Q: A tryptophan sits on a loop at this site, alongside several leucines. The target is a DUF7768 domain-containing protein: MKTRKPQWFEPDIQARLDATERARVVYICSPYSGDTRRNTHLASCYARHALEEGYTPIASHLLLPQFMDEETEREKALTQATILLSLCDEIWIFGHLTEGMVAEWKAALALGIEVRTFATFNTVAPDGHEIVGIQETTPPANGFVPCEGCEECQGGEAK

The starting design is a 65-residue minibinder: GKRRFEEYKKTLEELKKYARRILRLWVLAYFEYRKSGSPEDKQTFKSVTQELIKALKALVEFLKS

Predicted complex (target, then binder):
């Protein structure tokens, strides 16, 4: 079948790659450990949000599972995440902070990468499916402290 | 010396530029496959993913050298 493949595999792929270079690249920083299936889905929602806003999202939790297990190969996964972060113009931090997210936030500051933060709101539609609301917030002045003293802010899987 | 440092920086810049280009393509392929579910989009996504893996490995290897 001579179907229309996505343009990036045809002889003119260089021109198509050049056309995509104008979007800023943003690292999606979000929880993973614990309910990894749900957290992967949420990461895809955050990446979709960035894409719809005209950015190129880099979500390690969508990419790394294609060729590694982030939890059993943690050191290798951290190396890959650091490489991915170094390729980004901004880091977008979603939801409740975990220790891993704090580490990525610190790495982004050390690399001089712009930080943006987002609150997330999960609601249930009348038919039972989950809807994810996203609203940009102002980064806290102290930066990195996970919210203490409430179960929701610690995300159940705060580590 | 100075010439080696400039060649190192140039090579690193080219590797990063290629990796960024493949990452951009990967995002598009990922979401197209999620949207369509078609065998064609799946094959495209797998192919771009393999190219991205190569690009990331090349960066890691270069940084170790």
């Amino acid at each position: 079948m001579k179907t229309r493949k996505p343009q990036w595999f045809e002889p003119d792929i260089q021109a198509r790659l050049d056309a995509t270079e104008r979007a800023r690249v943003v690292y999606i920083c979000s929880p993973y450990s614990g309910d990894t299936r749900r957290n992967t889905h949420l990461a895809s929602c955050y990446a979709r949000h960035a894409l719809e806003e005209g950015y190129t999202p880099i979500a390690s939790h969508l990419l790394l599972p294609q060729f590694m297990d982030e939890e059993t190969e943690r050191e290798k996964a951290l190396t890959q995440a650091t490489i991915l972060l170094s390729l980004c113009d901004e880091i977008w931090i979603f939801g409740h902070l975990t220790e891993g997210m704090v580490a990525e936030w610190k790495a982004a500051l050390a690399l001089g990468i712009e930080v943006r933060t987002f609150a997330t709101f999960n609601t249930v539609a009348p038919d039972g499916h989950e809807i994810v609301g996203i609203q940009e917030t102002t980064p806290p002045a102290n930066g990195f402290v996970p919210c203490e003293g409430c179960e929701e802010c610690q995300g159940g899987e705060a580590k | 010396g100075k010439r080696r440092f400039e060649e190192y920086k140039k090579t690193l810049e080219e590797l990063k530029k290629y990796a960024r280009r493949i990452l951009r393509l990967w995002v598009l392929a990922y979401f197209e496959y999620r949207k369509s579910g078609s065998p064609e989009d799946k094959q495209t996504f797998k192919s771009v993913t393999q190219e991205l893996i190569k690009a990331l490995k090349a960066l890691v290897e270069f940084l170790k050298s």

How do they meet?

A: The binder's first helix lays Leu23, Val27 and Phe31 against largely apolar target surface, while Arg20 and Arg24 make polar contacts. Both binder helices touch that tryptophan, target Trp8. All structures and outcomes here are computed predictions, untested by experiment.

Q: Each binder mutant faces the baseline, the best design so far. Does valine 27 to glutamate, leucine 28 to threonine, arginine 34 to leucine and glutamate 40 to phenylalanine clear that bar?

A: No, it is predicted to fall far short, with no reliable placement. Binder Val27 normally meets target Leu51 and Pro57, probably poor surroundings for a charge.

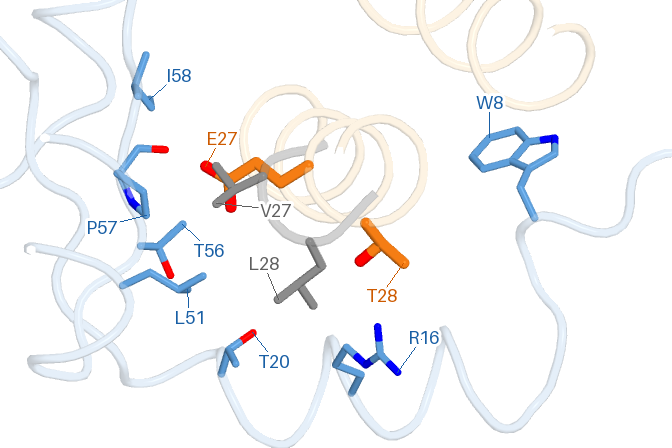
Valine 27 to glutamate and leucine 28 to threonine near target Trp8, Leu51 and Pro57, with old side chains gray, new ones orange and target residues blue. The close-ups each come from a single predicted structure, whose polar contacts are dashed; a bond that most other predictions lack is treated as absent in the text.

Q: Does lysine 16 to leucine, arginine 24 to valine, tyrosine 30 to methionine and phenylalanine 31 to tyrosine retain binding?

A: Predicted binding falls far below baseline, and the pose is uncertain. Valine cannot reproduce binder Arg24's hydrogen bonds to target Thr56 and nearby backbone, but any of these mutations could contribute.

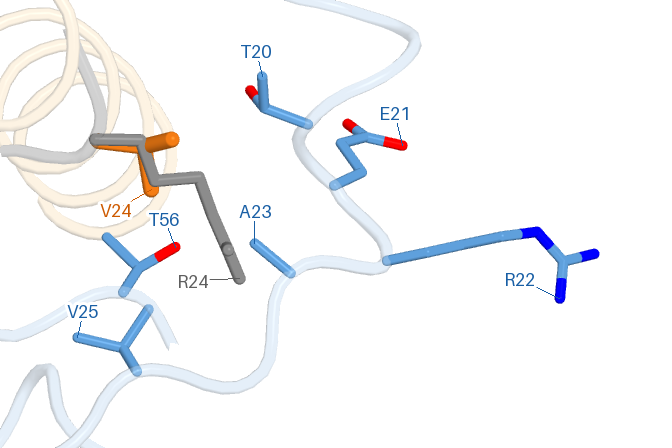
Arginine 24 to valine beside target Thr20, Glu21 and Thr56.

Q: Up, down or flat for lysine 16 to phenylalanine, arginine 24 to histidine and glutamate 40 to lysine?

A: Down, in the prediction. Binder His24 still bonds to target Thr56 but loses the backbone bonds. The binder shifts, losing apolar contacts with target Ile83 and Leu84, which may explain the drop.

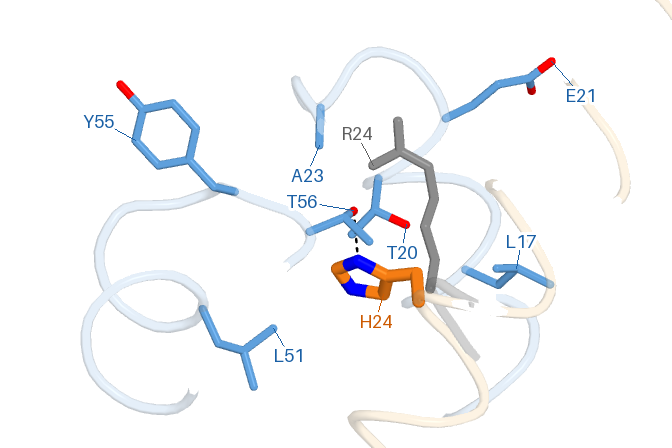
Arginine 24 to histidine beside target Thr20 and Thr56.

Q: How does leucine 23 to serine, arginine 24 to aspartate, arginine 34 to phenylalanine and glutamate 40 to histidine rank?

A: The baseline is predicted to bind far more strongly. No clear pose emerges; small, polar serine probably cannot replace binder Leu23 against target Ile58, Leu84 and Leu87.

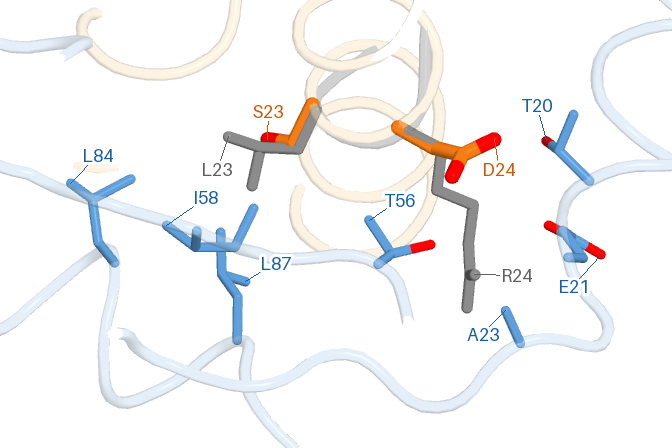
Arginine 24 to aspartate and leucine 23 to serine, overlaid on the baseline pose near target Thr56 and Ile58.

Q: How does binding shift with valine 27 to methionine, tyrosine 30 to valine and valine 60 to asparagine?

A: Sharply downward, as modelled. Binder Met27 keeps target Pro57 but loses Leu51, and binder Val30 only grazes target Leu62, suggesting poorer apolar packing. Binder Asn60 still meets target Ile83.

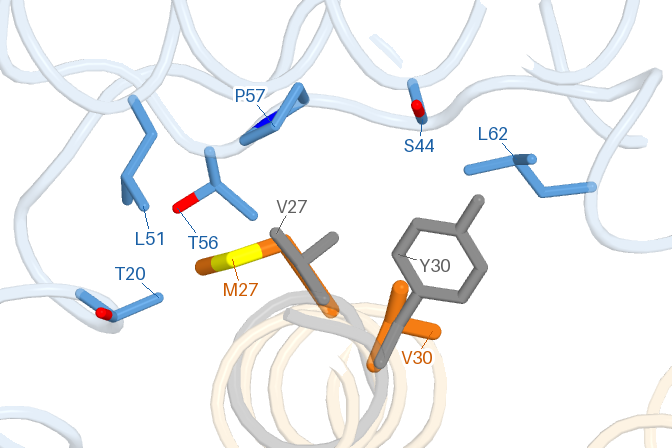
Valine 27 to methionine and tyrosine 30 to valine near target Pro57 and Leu62.

Q: What comes of alanine 19 to valine, valine 27 to tyrosine, alanine 29 to isoleucine and phenylalanine 31 to proline?

A: A large predicted reduction, without a dependable pose. Proline removes the ring lying against target Ala47, Arg48 and Leu51, and may distort the helix.

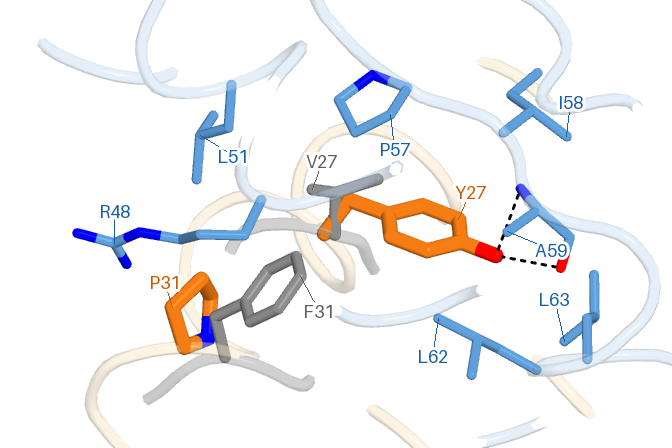
Valine 27 to tyrosine and phenylalanine 31 to proline near target Leu51 and Pro57.

Q: Is lysine 17 to alanine, leucine 28 to glycine and phenylalanine 31 to tyrosine at least as good as the baseline?

A: No, it is predicted to be far worse. Binder Gly28 loses target Trp8. Binder Tyr31 bonds to target Ser44's backbone but stops packing against Ala47 and Arg48, so its hydroxyl may displace the ring.

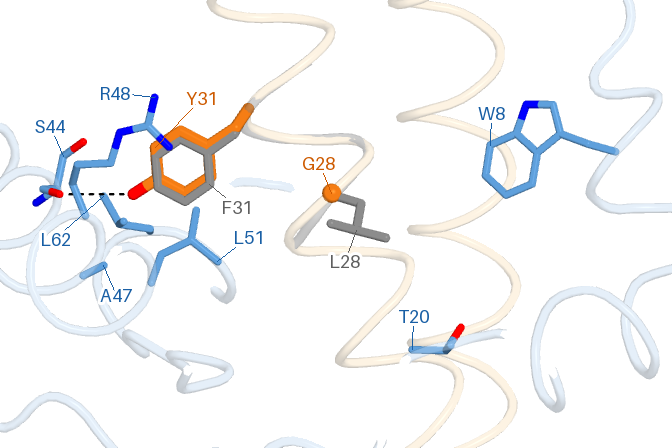
Phenylalanine 31 to tyrosine and leucine 28 to glycine near target Trp8 and Ser44.

Q: Does arginine 3 to tyrosine, tyrosine 30 to phenylalanine, arginine 34 to glutamate and threonine 44 to tyrosine retain binding?

A: It retains predicted binding. Binder Phe30 holds target Leu62 without a hydroxyl. Binder Glu34 gains a salt bridge to target Arg48, perhaps offsetting position 44's lost contact with target Trp8.

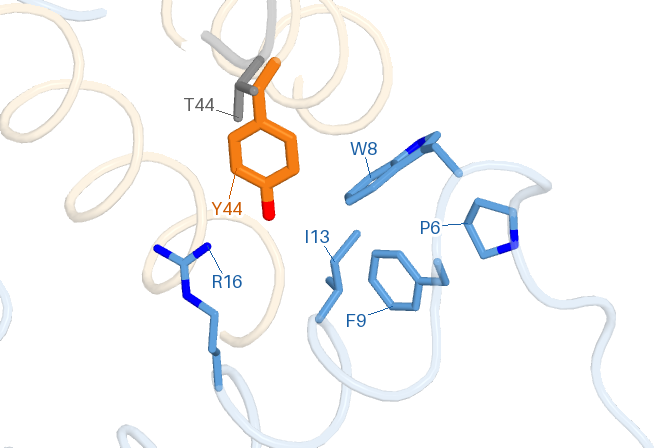
Threonine 44 to tyrosine near target Trp8, Ile13 and Arg16.

Q: Up, down or flat for arginine 24 to isoleucine, lysine 57 to glutamine and phenylalanine 62 to histidine?

A: Flat, as computed. Binder Ile24 trades hydrogen bonds for packing against target Thr20, Val25 and Thr56, while binder Arg20 picks up target Ala23's backbone, plausibly compensating.

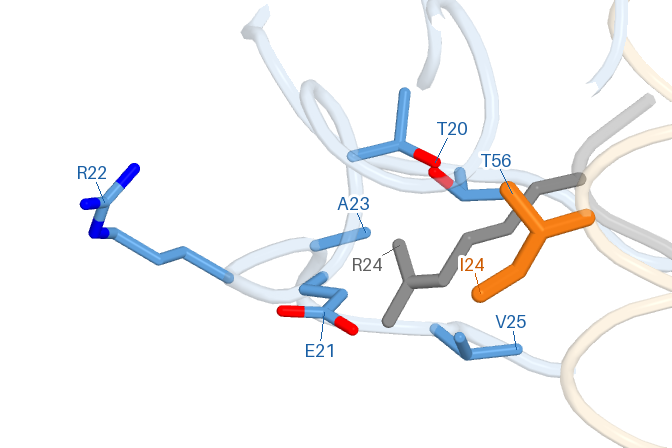
Arginine 24 to isoleucine beside target Thr20, Val25 and Thr56.

Q: Which binds better, the baseline or arginine 20 to serine, leucine 23 to tyrosine and leucine 59 to phenylalanine?

A: The baseline, by a wide predicted margin. The mutant's placement is unresolved. Serine cannot keep binder Arg20's salt bridge to target Asp89, and the new rings may crowd the interface.

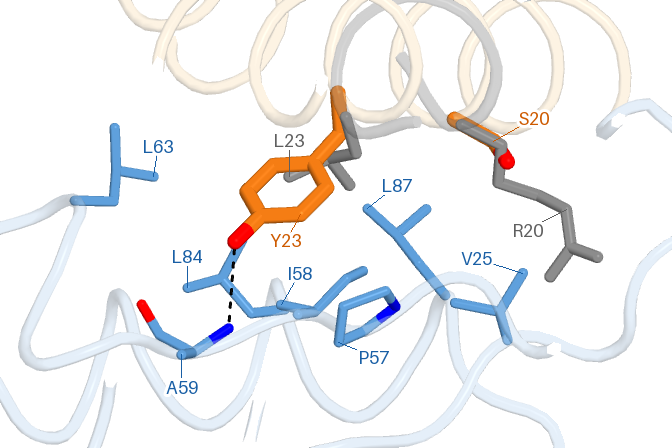
Leucine 23 to tyrosine and arginine 20 to serine near target Ile58 and Leu87.

Q: Does binding shift with leucine 23 to valine, leucine 28 to glycine and tyrosine 30 to phenylalanine?

A: No real shift is predicted. Binder Val23 keeps only target Ile58, but binder Ala19 now covers target Leu87, and binder Phe30 adds target Ser44. Binder Leu28's contact with target Trp8 seems dispensable.

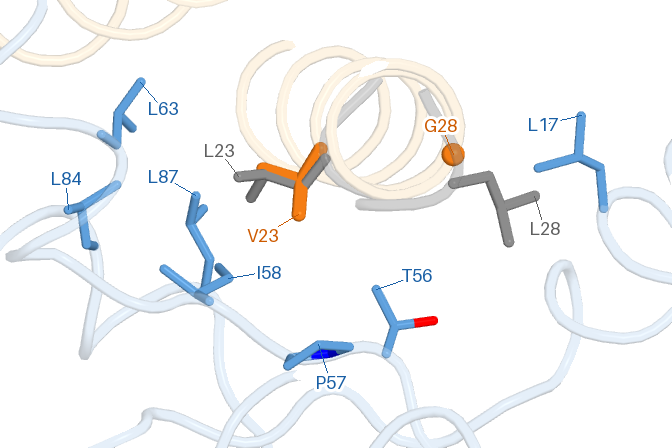
Leucine 23 to valine and leucine 28 to glycine near target Leu17 and Ile58.

Q: What is the outcome of arginine 20 to glutamate, leucine 23 to lysine, leucine 28 to isoleucine and leucine 59 to glutamine?

A: A steep predicted reduction, with no trustworthy pose. In the old arrangement, binder Glu20 would probably repel target Asp89, and binder Lys23 would bury a charge among leucines.

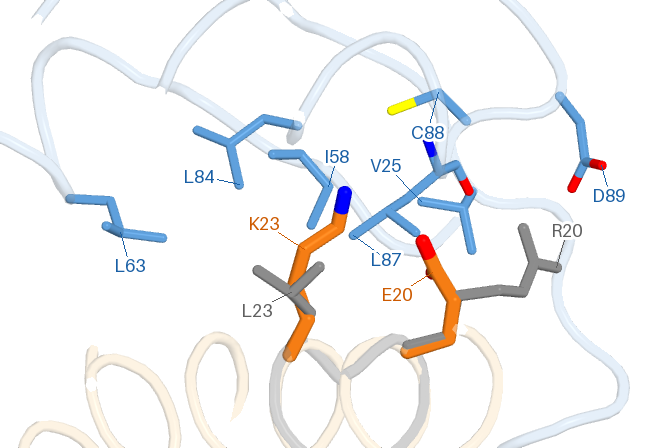
Arginine 20 to glutamate and leucine 23 to lysine, overlaid on the baseline pose near target Leu87 and Asp89.

Q: Does leucine 28 to proline, lysine 35 to aspartate and valine 60 to alanine clear the bar?

A: Yes, it is predicted to surpass it, and becomes the baseline. Binder Asp35 forms a salt bridge with target Arg48 where lysine had no lasting contact. Binder Pro28 and Ala60 only brush the target. The bridge may drive the gain, but no mutant isolates it.

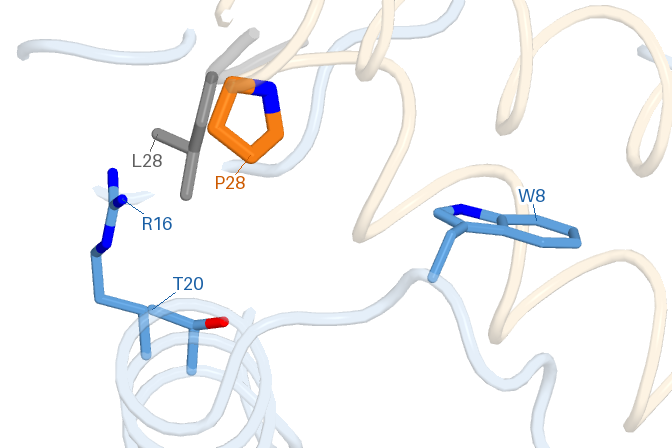
Leucine 28 to proline near target Trp8, Arg16 and Thr20.

Q: Does valine 27 to tyrosine, phenylalanine 31 to tyrosine, arginine 34 to serine and leucine 63 to methionine match, exceed or trail this baseline?

A: It trails far behind in the prediction. Both tyrosines gain hydrogen bonds to target backbone, but the bond from binder Arg34 to target Ser44 goes, and contact with target Ile83 weakens. The bulkier side chains may fit poorly despite their bonds.

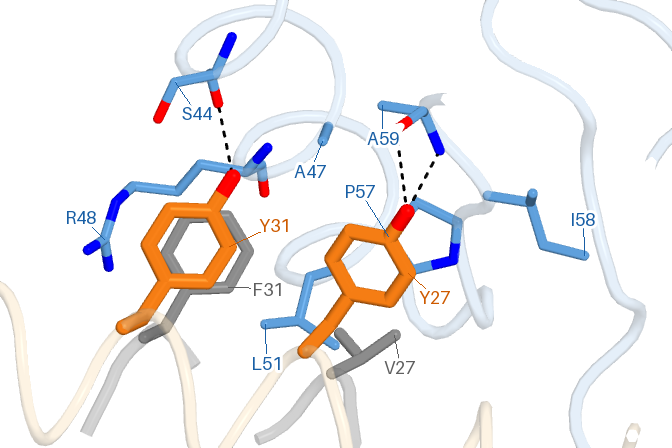
Phenylalanine 31 to tyrosine and valine 27 to tyrosine near target Arg48 and Ala59.

Q: Up, down or flat for leucine 15 to isoleucine, leucine 25 to isoleucine and alanine 60 to threonine?

A: Flat, as modelled. Binder Ile25 loosens against target Leu17, while binder Thr60 bonds to target Gln80 and rests against Ile83, possibly an even trade.

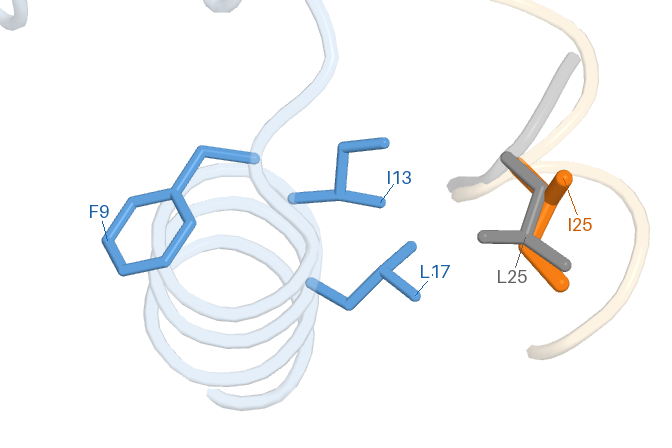
Leucine 25 to isoleucine near target Ile13 and Leu17.

Q: How does tyrosine 18 to glutamate, phenylalanine 31 to glutamate, glutamate 32 to tyrosine and leucine 63 to tyrosine rank?

A: The baseline is predicted to be much stronger; the mutant finds no convincing position. Losing binder Phe31's ring and binder Glu32's salt bridge to target Arg16 could both hurt.

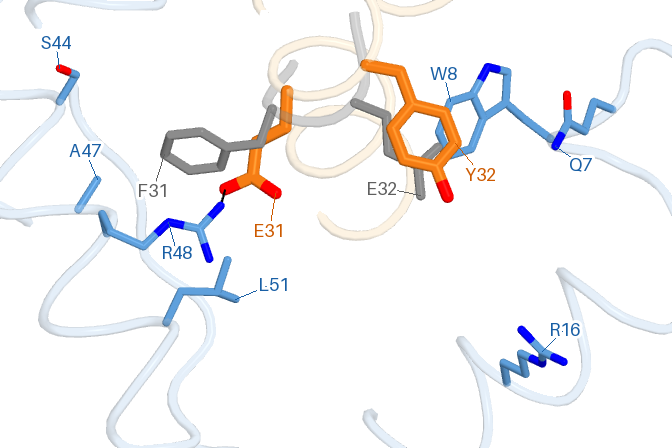
Phenylalanine 31 to glutamate and glutamate 32 to tyrosine near target Arg16 and Leu51.

Q: How does binding shift with arginine 24 to isoleucine, threonine 44 to arginine, isoleucine 53 to alanine and lysine 64 to alanine?

A: Upward, in the prediction, making this the baseline. Binder Ile24 nestles against target Thr20, Ala23, Val25 and Thr56, and binder Arg20 again takes over a backbone bond. Binder Ala53 keeps target Phe67. Yet the earlier Ile24 mutant is flat, and binder Arg44 approaches the like-charged target Arg16, so the contacts do not fully explain the gain.

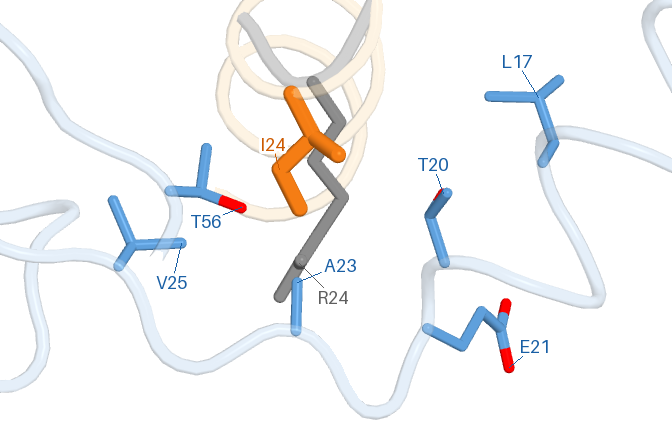
Arginine 24 to isoleucine beside target Ala23, Val25 and Thr56.

Q: What comes of threonine 11 to isoleucine, arginine 34 to glutamine and glutamate 51 to glutamine?

A: No meaningful predicted shift. Binder Gln34 loses the bond to target Ser44, and binder Gln51 releases target Trp8. Less repulsion from target Arg48 may compensate.

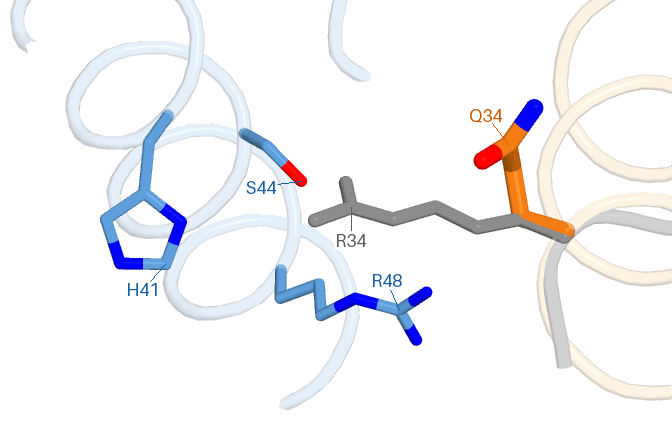
Arginine 34 to glutamine near target Ser44 and Arg48.

Q: Does arginine 20 to phenylalanine, phenylalanine 31 to histidine, glutamine 43 to leucine and alanine 60 to methionine clear the bar?

A: No, predicted binding falls far short. Binder Phe20 keeps target Val25 but forfeits the backbone bonds and the bridge to target Asp89, while binder His31 loses target Arg48. Both losses plausibly matter.

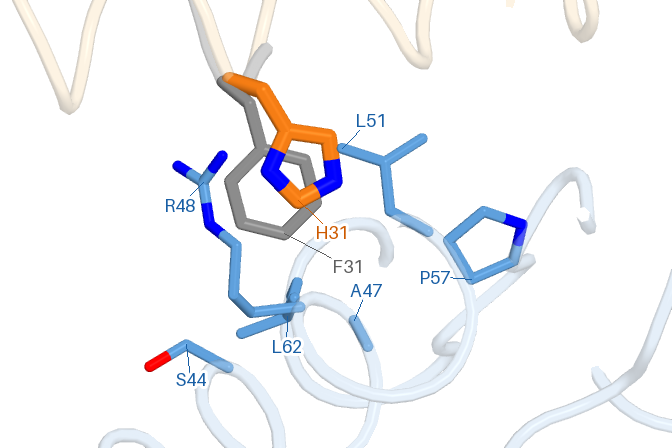
Phenylalanine 31 to histidine near target Ala47, Arg48 and Leu51.

Q: Which design comes out best?

A: The predicted best carries Ile24, Pro28, Asp35, Arg44, Ala53, Ala60 and Ala64 as its changes from the start: GKRRFEEYKKTLEELKKYARRILILWVPAYFEYRDSGSPEDKQRFKSVTQELAKALKALAEFLAS

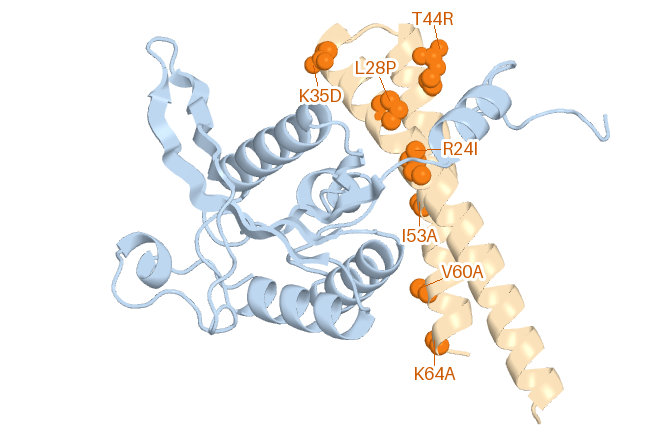
The final complex, with the target pale blue, the binder pale orange and changed side chains as orange spheres.

Q: What does this target want from a binder?

A: The predictions favor an apolar core: binder Leu23 against target Ile58, Leu84 and Leu87, compact binder Val27 against target Pro57, an aromatic ring at binder position 30 against target Leu62, and binder Phe31 against target Ala47, Arg48 and Leu51. Around it, they favor complementary charges, with binder Arg20 facing target Asp89 and binder Asp35 facing target Arg48. Binder position 24 accepts hydrogen-bonding arginine or close-packing isoleucine, and position 23 tolerates valine.

They disfavor binders that replace Arg20 or Phe31, enlarge Val27, or put polar side chains at 23 or 27. Because the mutations come in groups, each of these preferences remains an inference.